# Reading a nanobody interface with YdeE, one mutation at a time

The target was YdeE, a predicted AraC-type transcriptional regulator from Rhodoferax, possibly represented here by a single domain. The binder was a 125-residue nanobody, numbered sequentially rather than by an antibody scheme.

Target sequence: MTTIFPPRLVQLAQPKQLAGIRTRTSNADEATPATGKIPALWGRFFSERVAQSVPGYTPQSALYGVYSGYASDAHGAYDLTAAVLSDTVPDGLVGSTVPAGEYLVFEGQGAMPATVVAVWGAVWQYFADAPAHPRTYAADFEEYSGDGRVAVYIGVQA

Starting nanobody: QVQLVESGGGSVQAGGSLRLSCAASGRDFSLYNMAWFRQAPGKERENVAVIMAYDGSTYYAESVKGRFTISRDNAKNTVYLQMNSLKPEDTAVYYCAARAPHYIASYLGDYYTYWGQGTQVTVSS

This is the structural model for those sequences.
């Protein structure tokens, strides 16, 4: 069972600082198993215990997928950083900053991966059908807070 | 029970056309990437065409660009491959596949790709 909530406009008053591992890809690359990079990124994130190497991480810490470095829009190249919140960047990891600003938050509750797939479906539908809040493409992120909950934050102009 | 079932394969002369269908059941695949792969005897399976879940973008192997068209009908949970200007080199078993879009699937649930059983396409010269 998957529940998708109506999107909410949220202000992030402060930037989020994160540490993790990153790859550069595009939706075109992800279309083909031979060129897709995202599954390997998450596989490495968990097998090398990347989150656990970050100071302050606990089992209750949210996991983040941060989309940034957009060459253009959702159809171009971008970076994906698999990360946790951290004010510091351990050796061997990379930092990511989610800027303060306005975000449309798309949230779901339920079994994975169906829930995060449906949440992204709502994102694409919203921006294809109702362009009243243009995306910034500065940073967008997935927040996985456990217990089947996921939120996708899409940066928008005020 | 999740199933992908291909149909529409057969024999055709070079220059001809065929339309393959992939009927999905047991899950709504409207939010999944759908793809066609093919495997000729003695060769590795290759990705032929993909239609992306969210924006409907399509991608094709260079060997089929301009001749093949992937499409989908989400109301019927079905994906199609229109194959025009067929060549003997297109002879293969064609497989339909579905995969979840790029996300953290392996660690929050099943990371999976569903495959059909395949349908034979034979193009005679």
């Amino acid at each position: 069972m998957t529940t998708i909530f109506p999107p909410r406009l949220v202000q992030l008053a402060q930037p989020k600082q994160l540490a993790g591992i990153r790859t550069r890809t595009s939706n075109a690359d992800e279309a083909t198993p031979a060129t897709g990079k995202i599954p390997a990124l998450w596989g490495r994130f968990f097998s090398e215990r990347v989150a656990q190497s970050v100071p302050g991480y606990t089992p209750q810490s949210a996991l983040y997928g941060v989309y940034s470095g957009y060459a253009s829009d959702a159809h171009g190249a971008y970076d994906l950083t698999a990360a946790v919140l951290s004010d510091t960047v351990p050796d061997g990891l990379v930092g990511s900053t989610v800027p303060a600003g306005e975000y449309l938050v798309f949230e779901g509750q339920g079994a994975m991966p169906a829930t995060v797939v449906a949440v992204w479906g709502a994102v694409w539908q919203y921006f294809a059908d109702a362009p009243a809040h243009p995306r910034t493409y500065a940073a967008d992120f997935e927040e996985y807070s456990g217990d089947g909950r996921v939120a996708v934050y899409i940066g928008v102009q005020a | 029970q999740v199933q992908l079932v291909e149909s529409g394969g057969g024999s055709v002369q070079a220059g001809g056309s065929l339309r393959l269908s992939c009927a999905a059941s047991g899950r709504d695949f409207s939010l999944y990437n759908m793809a066609w792969f093919r495997q000729a005897p003695g060769k590795e399976r290759e990705n032929v065409a993909v239609i992306m879940a969210y924006d409907g973008s399509t991608y094709y192997a260079e060997s089929v660009k301009g001749r093949f068209t992937i499409s989908r009908d989400n109301a019927k949970n079905t994906v199609y491959l229109q194959m025009n200007s067929l060549k003997p080199e297109d002879t293969a078993v064609y497989y339909c596949a579905a995969r979840a879009p790029h996300y953290i699937a392996s660690y929050l649930g099943d990371y999976y790709t569903y495959w059909g059983q395949g349908t034979q396409v034979t193009v005679s010269s």

Nothing was measured in a laboratory: every structure and every outcome was computed.

The starting design leaned on CDR2 and CDR3. In CDR2, Tyr54 lay against the target helix bearing Val117, Trp120, Gly121 and Trp124, while Val50, Met52 and Tyr59 met a short target helix around Ala31. In CDR3, Ile104 and Tyr107 shared the target's Trp42. Leu31 of CDR1 touched the target's Val117, and framework residues reached the target loop at Thr32 and Pro33.

Each trial mutated the incumbent, the best design up to that point, and was judged against it.

## Trial 1: Gly109 to Ser

Gly109, in CDR3, had no steady contact with the target. The predicted affinity conferred by serine trailed that of the incumbent, and the variant could not be placed with confidence. Contacts do not explain this, though the loop may need a backbone shape that glycine adopts easily.

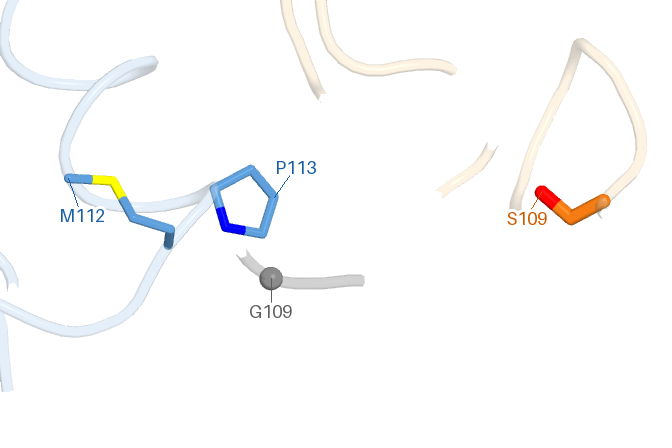
Gly109 (gray) to Ser (orange), overlaid on the earlier pose, with target residues Met112 and Pro113 (blue). Dashes in these pictures mark polar contacts in a single prediction; the text follows the consensus of the predictions, so the two can differ.

## Trial 2: Tyr54 to Leu

Tyr54, in CDR2, hydrogen-bonded to the backbone of the target's Val117 and rested on Trp120, Gly121 and Trp124. Leucine was predicted to destabilize the complex, and no reliable pose emerged. It is hydrophobic but lacks both ring and hydroxyl, so it probably covered this patch poorly.

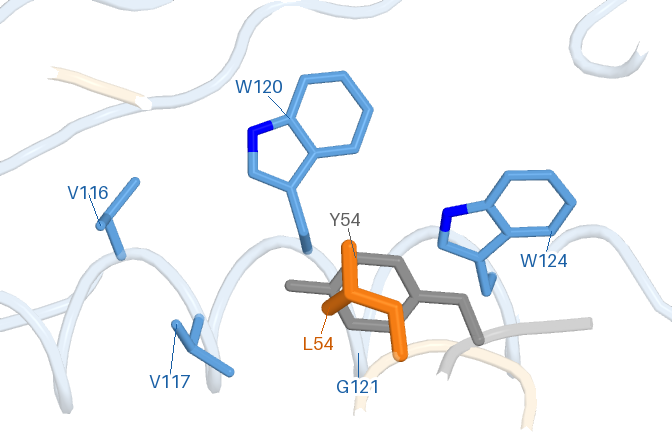
Tyr54 to Leu, with the target's Val117, Trp120, Gly121 and Trp124.

## Trial 3: Tyr54 to Lys

The same tyrosine, beside the target's tryptophans, became a flexible, positively charged lysine. Against the incumbent, lysine lost on predicted binding, and its docking was uncertain. Cations can pair with aromatic rings, but a thin charged chain seemed a poor substitute for a broad face.

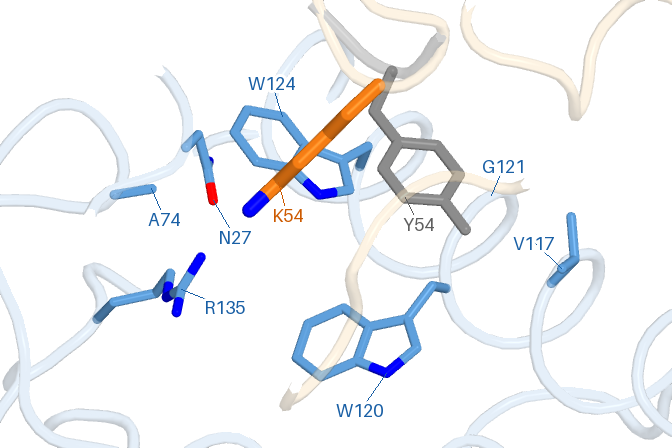
Tyr54 to Lys, overlaid on the earlier pose, with the target's Val117, Trp120 and Trp124.

## Trial 4: Tyr54 to Arg

Arginine put a flat, charged group where Tyr54 had met the target helix. In short, the prediction was worse binding, again without a dependable pose. With leucine and lysine, this suggested that the site preferred an aromatic ring to either plain hydrophobicity or positive charge.

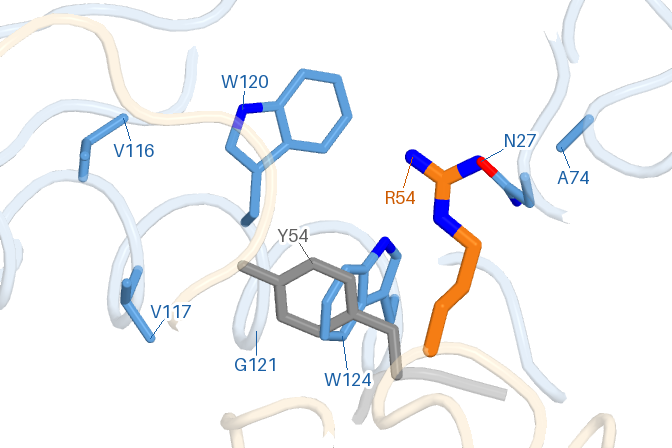
Tyr54 to Arg, with the target's Val117, Trp120 and Trp124.

## Trial 5: Ala105 to Gly

Ala105, in CDR3, touched the target's Pro113. The glycine variant was predicted to bind far more strongly and became the incumbent.

Gly105 itself made no steady contact, but its neighbors gained. Ile104 reached the target's Leu63 and formed a backbone hydrogen bond to Tyr144, both strand residues, while Ser106 settled on the target's Pro39. Removing the methyl group probably freed the loop to seat more closely.

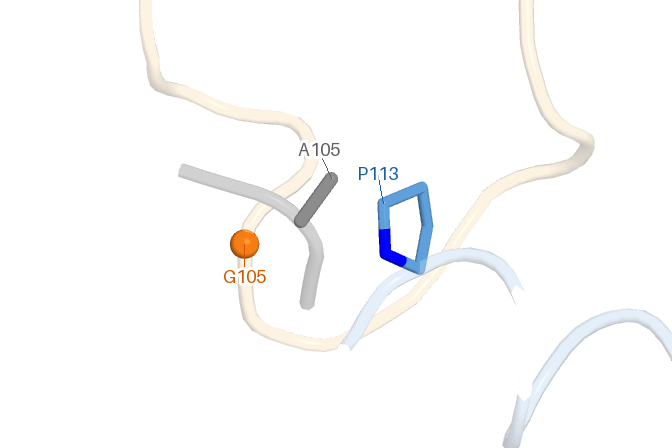
Ala105 to Gly, with the target's Pro113.

## Trial 6: Ala100 to Asp

Ala100, in CDR3, also lay against the target's Pro113. The computed affinity conferred by aspartate fell far below the incumbent's, and the pose became unreliable. A carboxylate is costly to strip of water, and this nonpolar spot probably offered nothing in return.

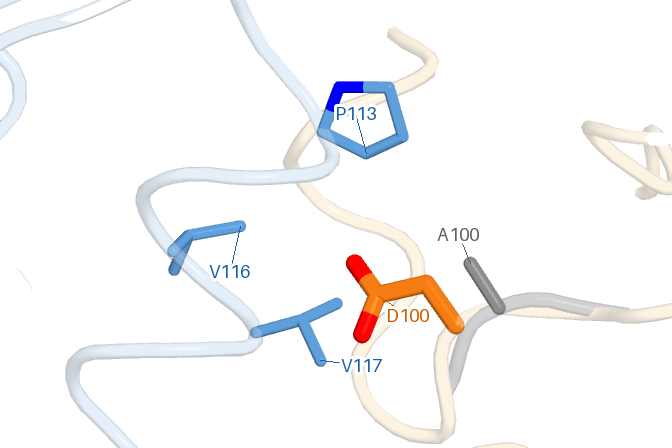
Ala100 to Asp, with the target's Pro113, Val116 and Val117.

## Trial 7: Tyr59 to Ile and His102 to Asn

Tyr59, in CDR2, touched the target's Ala28 and Ala31, and His102, in CDR3, touched its Glu30 and Ile38. Together the mutations were predicted to stabilize the complex, and both were carried forward.

Ile59 kept only Ala28, while Asn102 kept Ile38 and hydrogen-bonded to Glu30. The binder's Tyr32 and Tyr103 picked up the target's Val117 and Met112, respectively. Meanwhile Tyr54 lost Gly121 and its bond to Val117, and Asp55 left Trp124. The new hydrogen bond may have helped, but this trial could not apportion the credit.

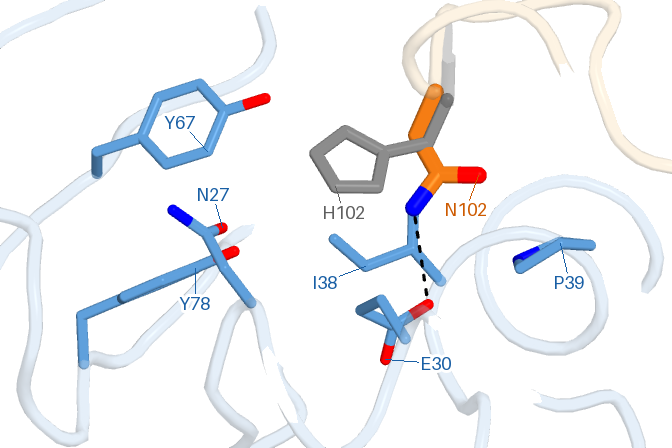
His102 to Asn, with the target's Glu30, Ile38 and Pro39.

## Trial 8: Met52 to Leu

Met52, in CDR2, rested on the target's Asn27. Against the incumbent, leucine lost on modelled binding. It still touched Asn27, so the contacts leave the loss unexplained; perhaps unbranched methionine fitted the surface more comfortably.

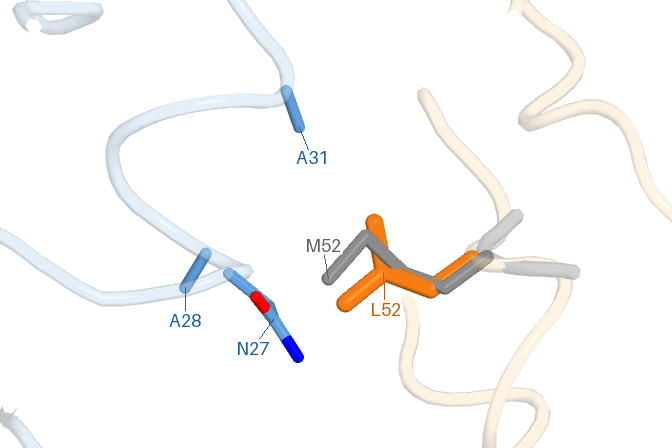
Met52 to Leu, with the target's Asn27, Ala28 and Ala31.

## Trial 9: Ala53 to Leu and Tyr103 to Phe

Ala53, in CDR2, touched the target's Trp124, and Tyr103, in CDR3, lay across its Met112, Pro113 and Val116. The predicted result was much worse binding, with no trustworthy pose. Leucine may have crowded Trp124, or the tyrosine hydroxyl may have mattered; the two effects were not separable.

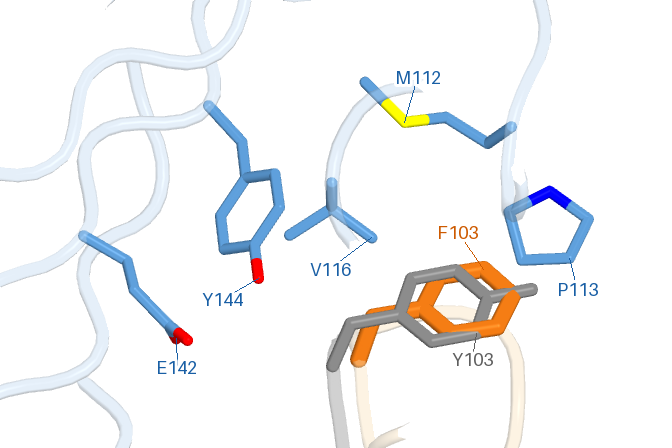
Tyr103 to Phe, with the target's Met112, Pro113, Val116, Glu142 and Tyr144.

## Trial 10: Tyr103 to Phe and Gly105 to Ala

Tyr103, on the target's Met112 patch, again lost its hydroxyl, while Gly105, which had no steady contact, reverted to alanine. The variant was expected to bind far less strongly and could not be docked confidently. Undoing trial 5 could account for that, so the cost of phenylalanine remained unknown.

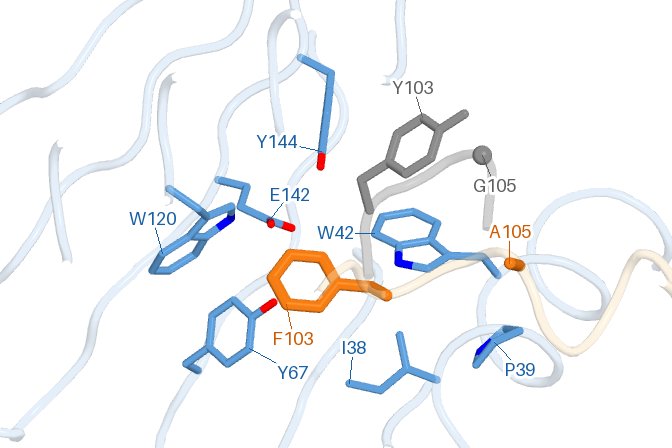
Tyr103 to Phe and Gly105 to Ala, overlaid on the earlier pose, with the target's Trp42, Glu142 and Tyr144.

## Trial 11: Ala53 to Thr

Ala53, next to the target's Trp124, was this time mutated alone. The predicted affinity conferred by threonine about equaled that of the incumbent, and alanine stayed. Thr53 made no steady contact, suggesting that this position's touch on Trp124 contributed little.

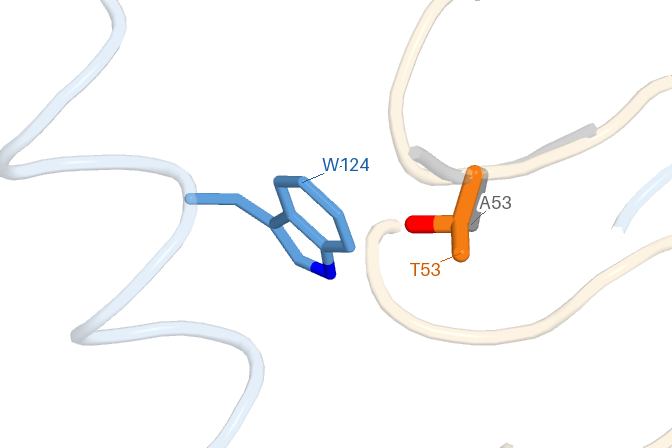
Ala53 to Thr, with the target's Trp124.

## Trial 12: Tyr54 to Trp

By now Tyr54 sat against the target's His75 and Trp124. Tryptophan was predicted to stabilize the complex and joined the incumbent.

Trp54 kept both partners and added Asn27 and Ala74. The binder's Met52 gained the target's Ala28, and Tyr111 gained Gly36 and a hydrogen bond to Glu30, although Asp55 drew back from His75. The larger ring probably spanned more surface while preserving the aromatic character that leucine, lysine and arginine lacked.

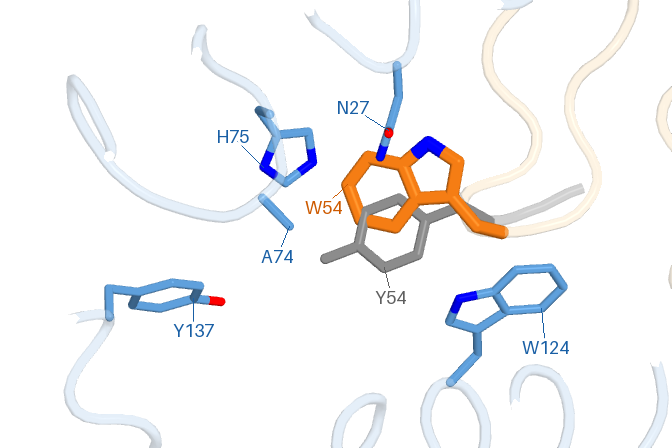
Tyr54 to Trp, with the target's Asn27, Ala74, His75 and Trp124.

## Trial 13: Asp55 to Asn and Tyr103 to Arg

Asp55, in CDR2, only grazed the target's His75, whereas Tyr103 covered its Met112, Pro113 and Val116. Against the incumbent, the pair lost heavily on predicted binding, and no convincing pose was found. Placing a charge on that nonpolar patch seems the likelier cause, though neither mutation was tested alone.

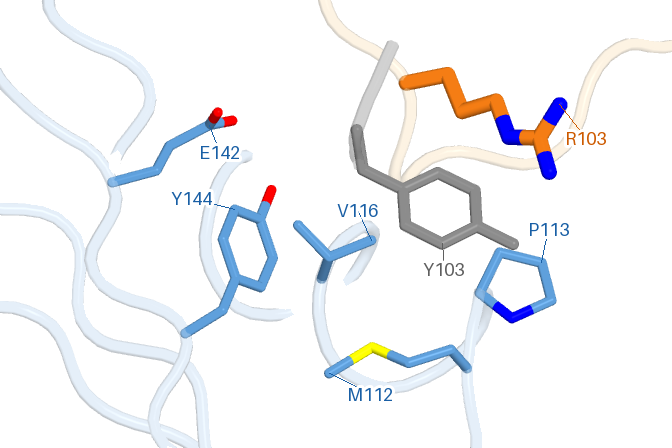
Tyr103 to Arg, overlaid on the earlier pose, with the target's Met112, Pro113 and Val116.

## Trial 14: Ile104 to Leu and Ser106 to Ala

In CDR3, Ile104 nestled among the target's Trp42, Phe46, Leu63 and Tyr144, with its backbone bonded to Tyr144, and Ser106 touched Pro39. In brief, computed binding was far worse and the placement uncertain. Leucine branches farther from the backbone than isoleucine and may have fitted badly, but losing the serine hydroxyl could also have mattered.

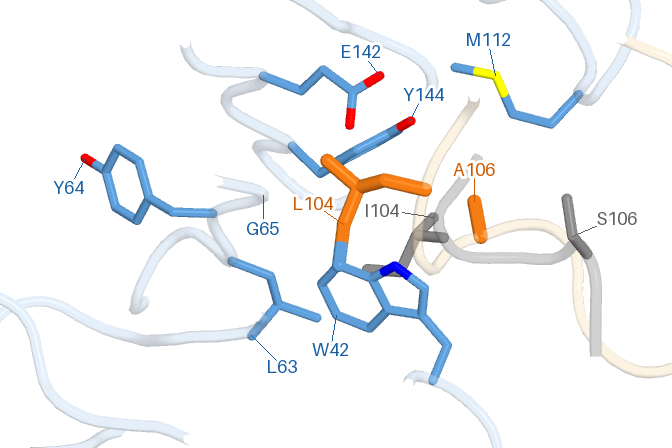
Ile104 to Leu and Ser106 to Ala, with the target's Trp42, Leu63 and Tyr144.

## Trial 15: Arg99 to Met

Arg99, in CDR3, just brushed the target's Glu30 and Pro39. The methionine variant was predicted to bind much less strongly and had no reliable pose. Such light contacts do not explain so large a loss. Arginine may have supported the loop or complemented the charge of Glu30.

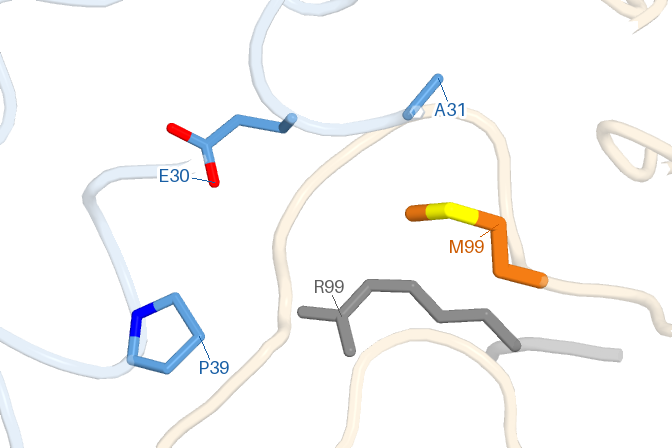
Arg99 to Met, with the target's Glu30, Ala31 and Pro39.

## Trial 16: Trp54 to Tyr and Asn102 to His

Both mutations restored starting residues. Trp54 had touched the target's Asn27, Ala74, His75 and Trp124, while Asn102 had bonded to Glu30 and touched Ile38. The modelled affinity conferred by the pair lagged far behind the incumbent's.

Tyr54 lost Asn27, the binder's Met52 and Tyr111 lost Ala28 and Gly36, and Asp55 regained His75. His102 still touched Ile38 and bonded to Glu30, now also packing against it, so that bond alone cannot explain a preference for asparagine. The drop exceeded the gain in trial 12, hinting that histidine carried a cost too.

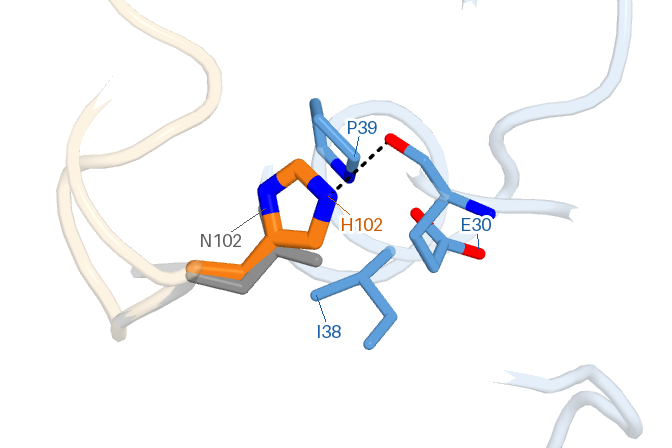
Asn102 to His, with the target's Glu30, Ile38 and Pro39.

## Trial 17: Ile104 to Trp and Tyr112 to Trp

Ile104 occupied the target's pocket at Trp42. Tyr112, also in CDR3, hydrogen-bonded to the backbone of the target's Ala31 and rested on Pro33. The two tryptophans were predicted to destabilize the complex severely, leaving its geometry unresolved. One may have overfilled the pocket, or the other may have broken the bond to Ala31.

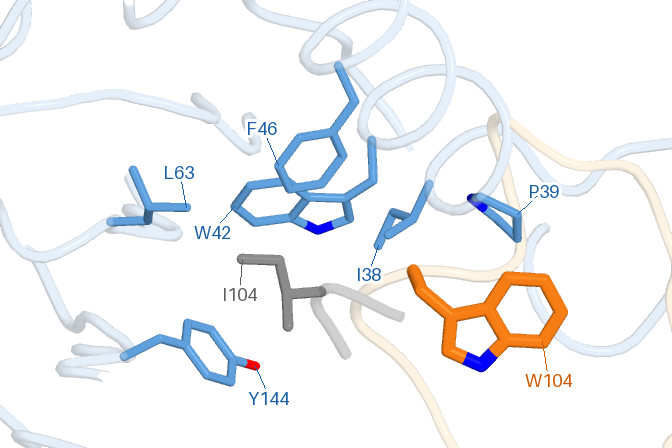
Ile104 to Trp, overlaid on the earlier pose, with the target's Trp42, Phe46, Leu63 and Tyr144.

## Trial 18: Trp54 to Tyr and Ile104 to Met

Trp54 reached from the target's Asn27 to Trp124, and Ile104 lay among its Trp42, Phe46, Leu63 and Tyr144. Against the incumbent, this pair lost by a wide margin on predicted binding.

Tyr54 held only His75 and Trp124, and Asp55 returned to His75. Met104 kept the backbone bond and the aromatic partners but missed Leu63. Thinner packing at both sites probably contributed.

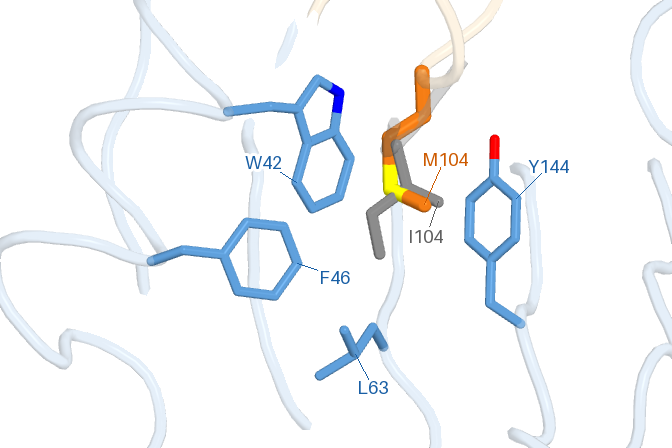
Ile104 to Met, with the target's Trp42, Phe46, Leu63 and Tyr144.

## What the target wants from a binder

The best design came from trial 12 and carried Tyr54 to Trp, Tyr59 to Ile, His102 to Asn and Ala105 to Gly. It had a confidently modelled interface and was predicted to bind far better than the start.

Final nanobody: QVQLVESGGGSVQAGGSLRLSCAASGRDFSLYNMAWFRQAPGKERENVAVIMAWDGSTIYAESVKGRFTISRDNAKNTVYLQMNSLKPEDTAVYYCAARAPNYIGSYLGDYYTYWGQGTQVTVSS

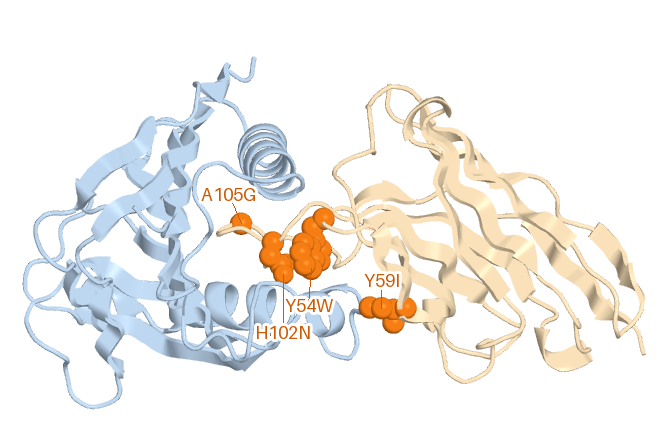
The final complex, with the target pale blue, the binder pale orange and the mutated side chains as orange spheres.

The predictions favored a CDR3 that seated closely, with glycine at 105 and Ile104 in the pocket formed by the target's Trp42, Phe46, Leu63 and Tyr144. They also favored tyrosine at 103, over the target's Met112, Pro113 and Val116. Every variant altering 103 or 104 fared badly, though each carried a second mutation.

In CDR2, they favored a large aromatic at 54, best of all tryptophan, against the target's His75 and Trp124, and methionine over leucine at 52. Position 53 tolerated threonine. Ile59 and Asn102 were favored as a pair, with Asn102 and Tyr111 hydrogen-bonding to the target's Glu30. The binder's Tyr107 and Tyr112 completed the interface near the target's Trp42 and Pro33, respectively.

The predictions argued against leucine or positive charge at 54 and against aspartate at 100. They also discouraged replacing Arg99 with methionine or Gly109 with serine, even though those residues made little or no contact with the target.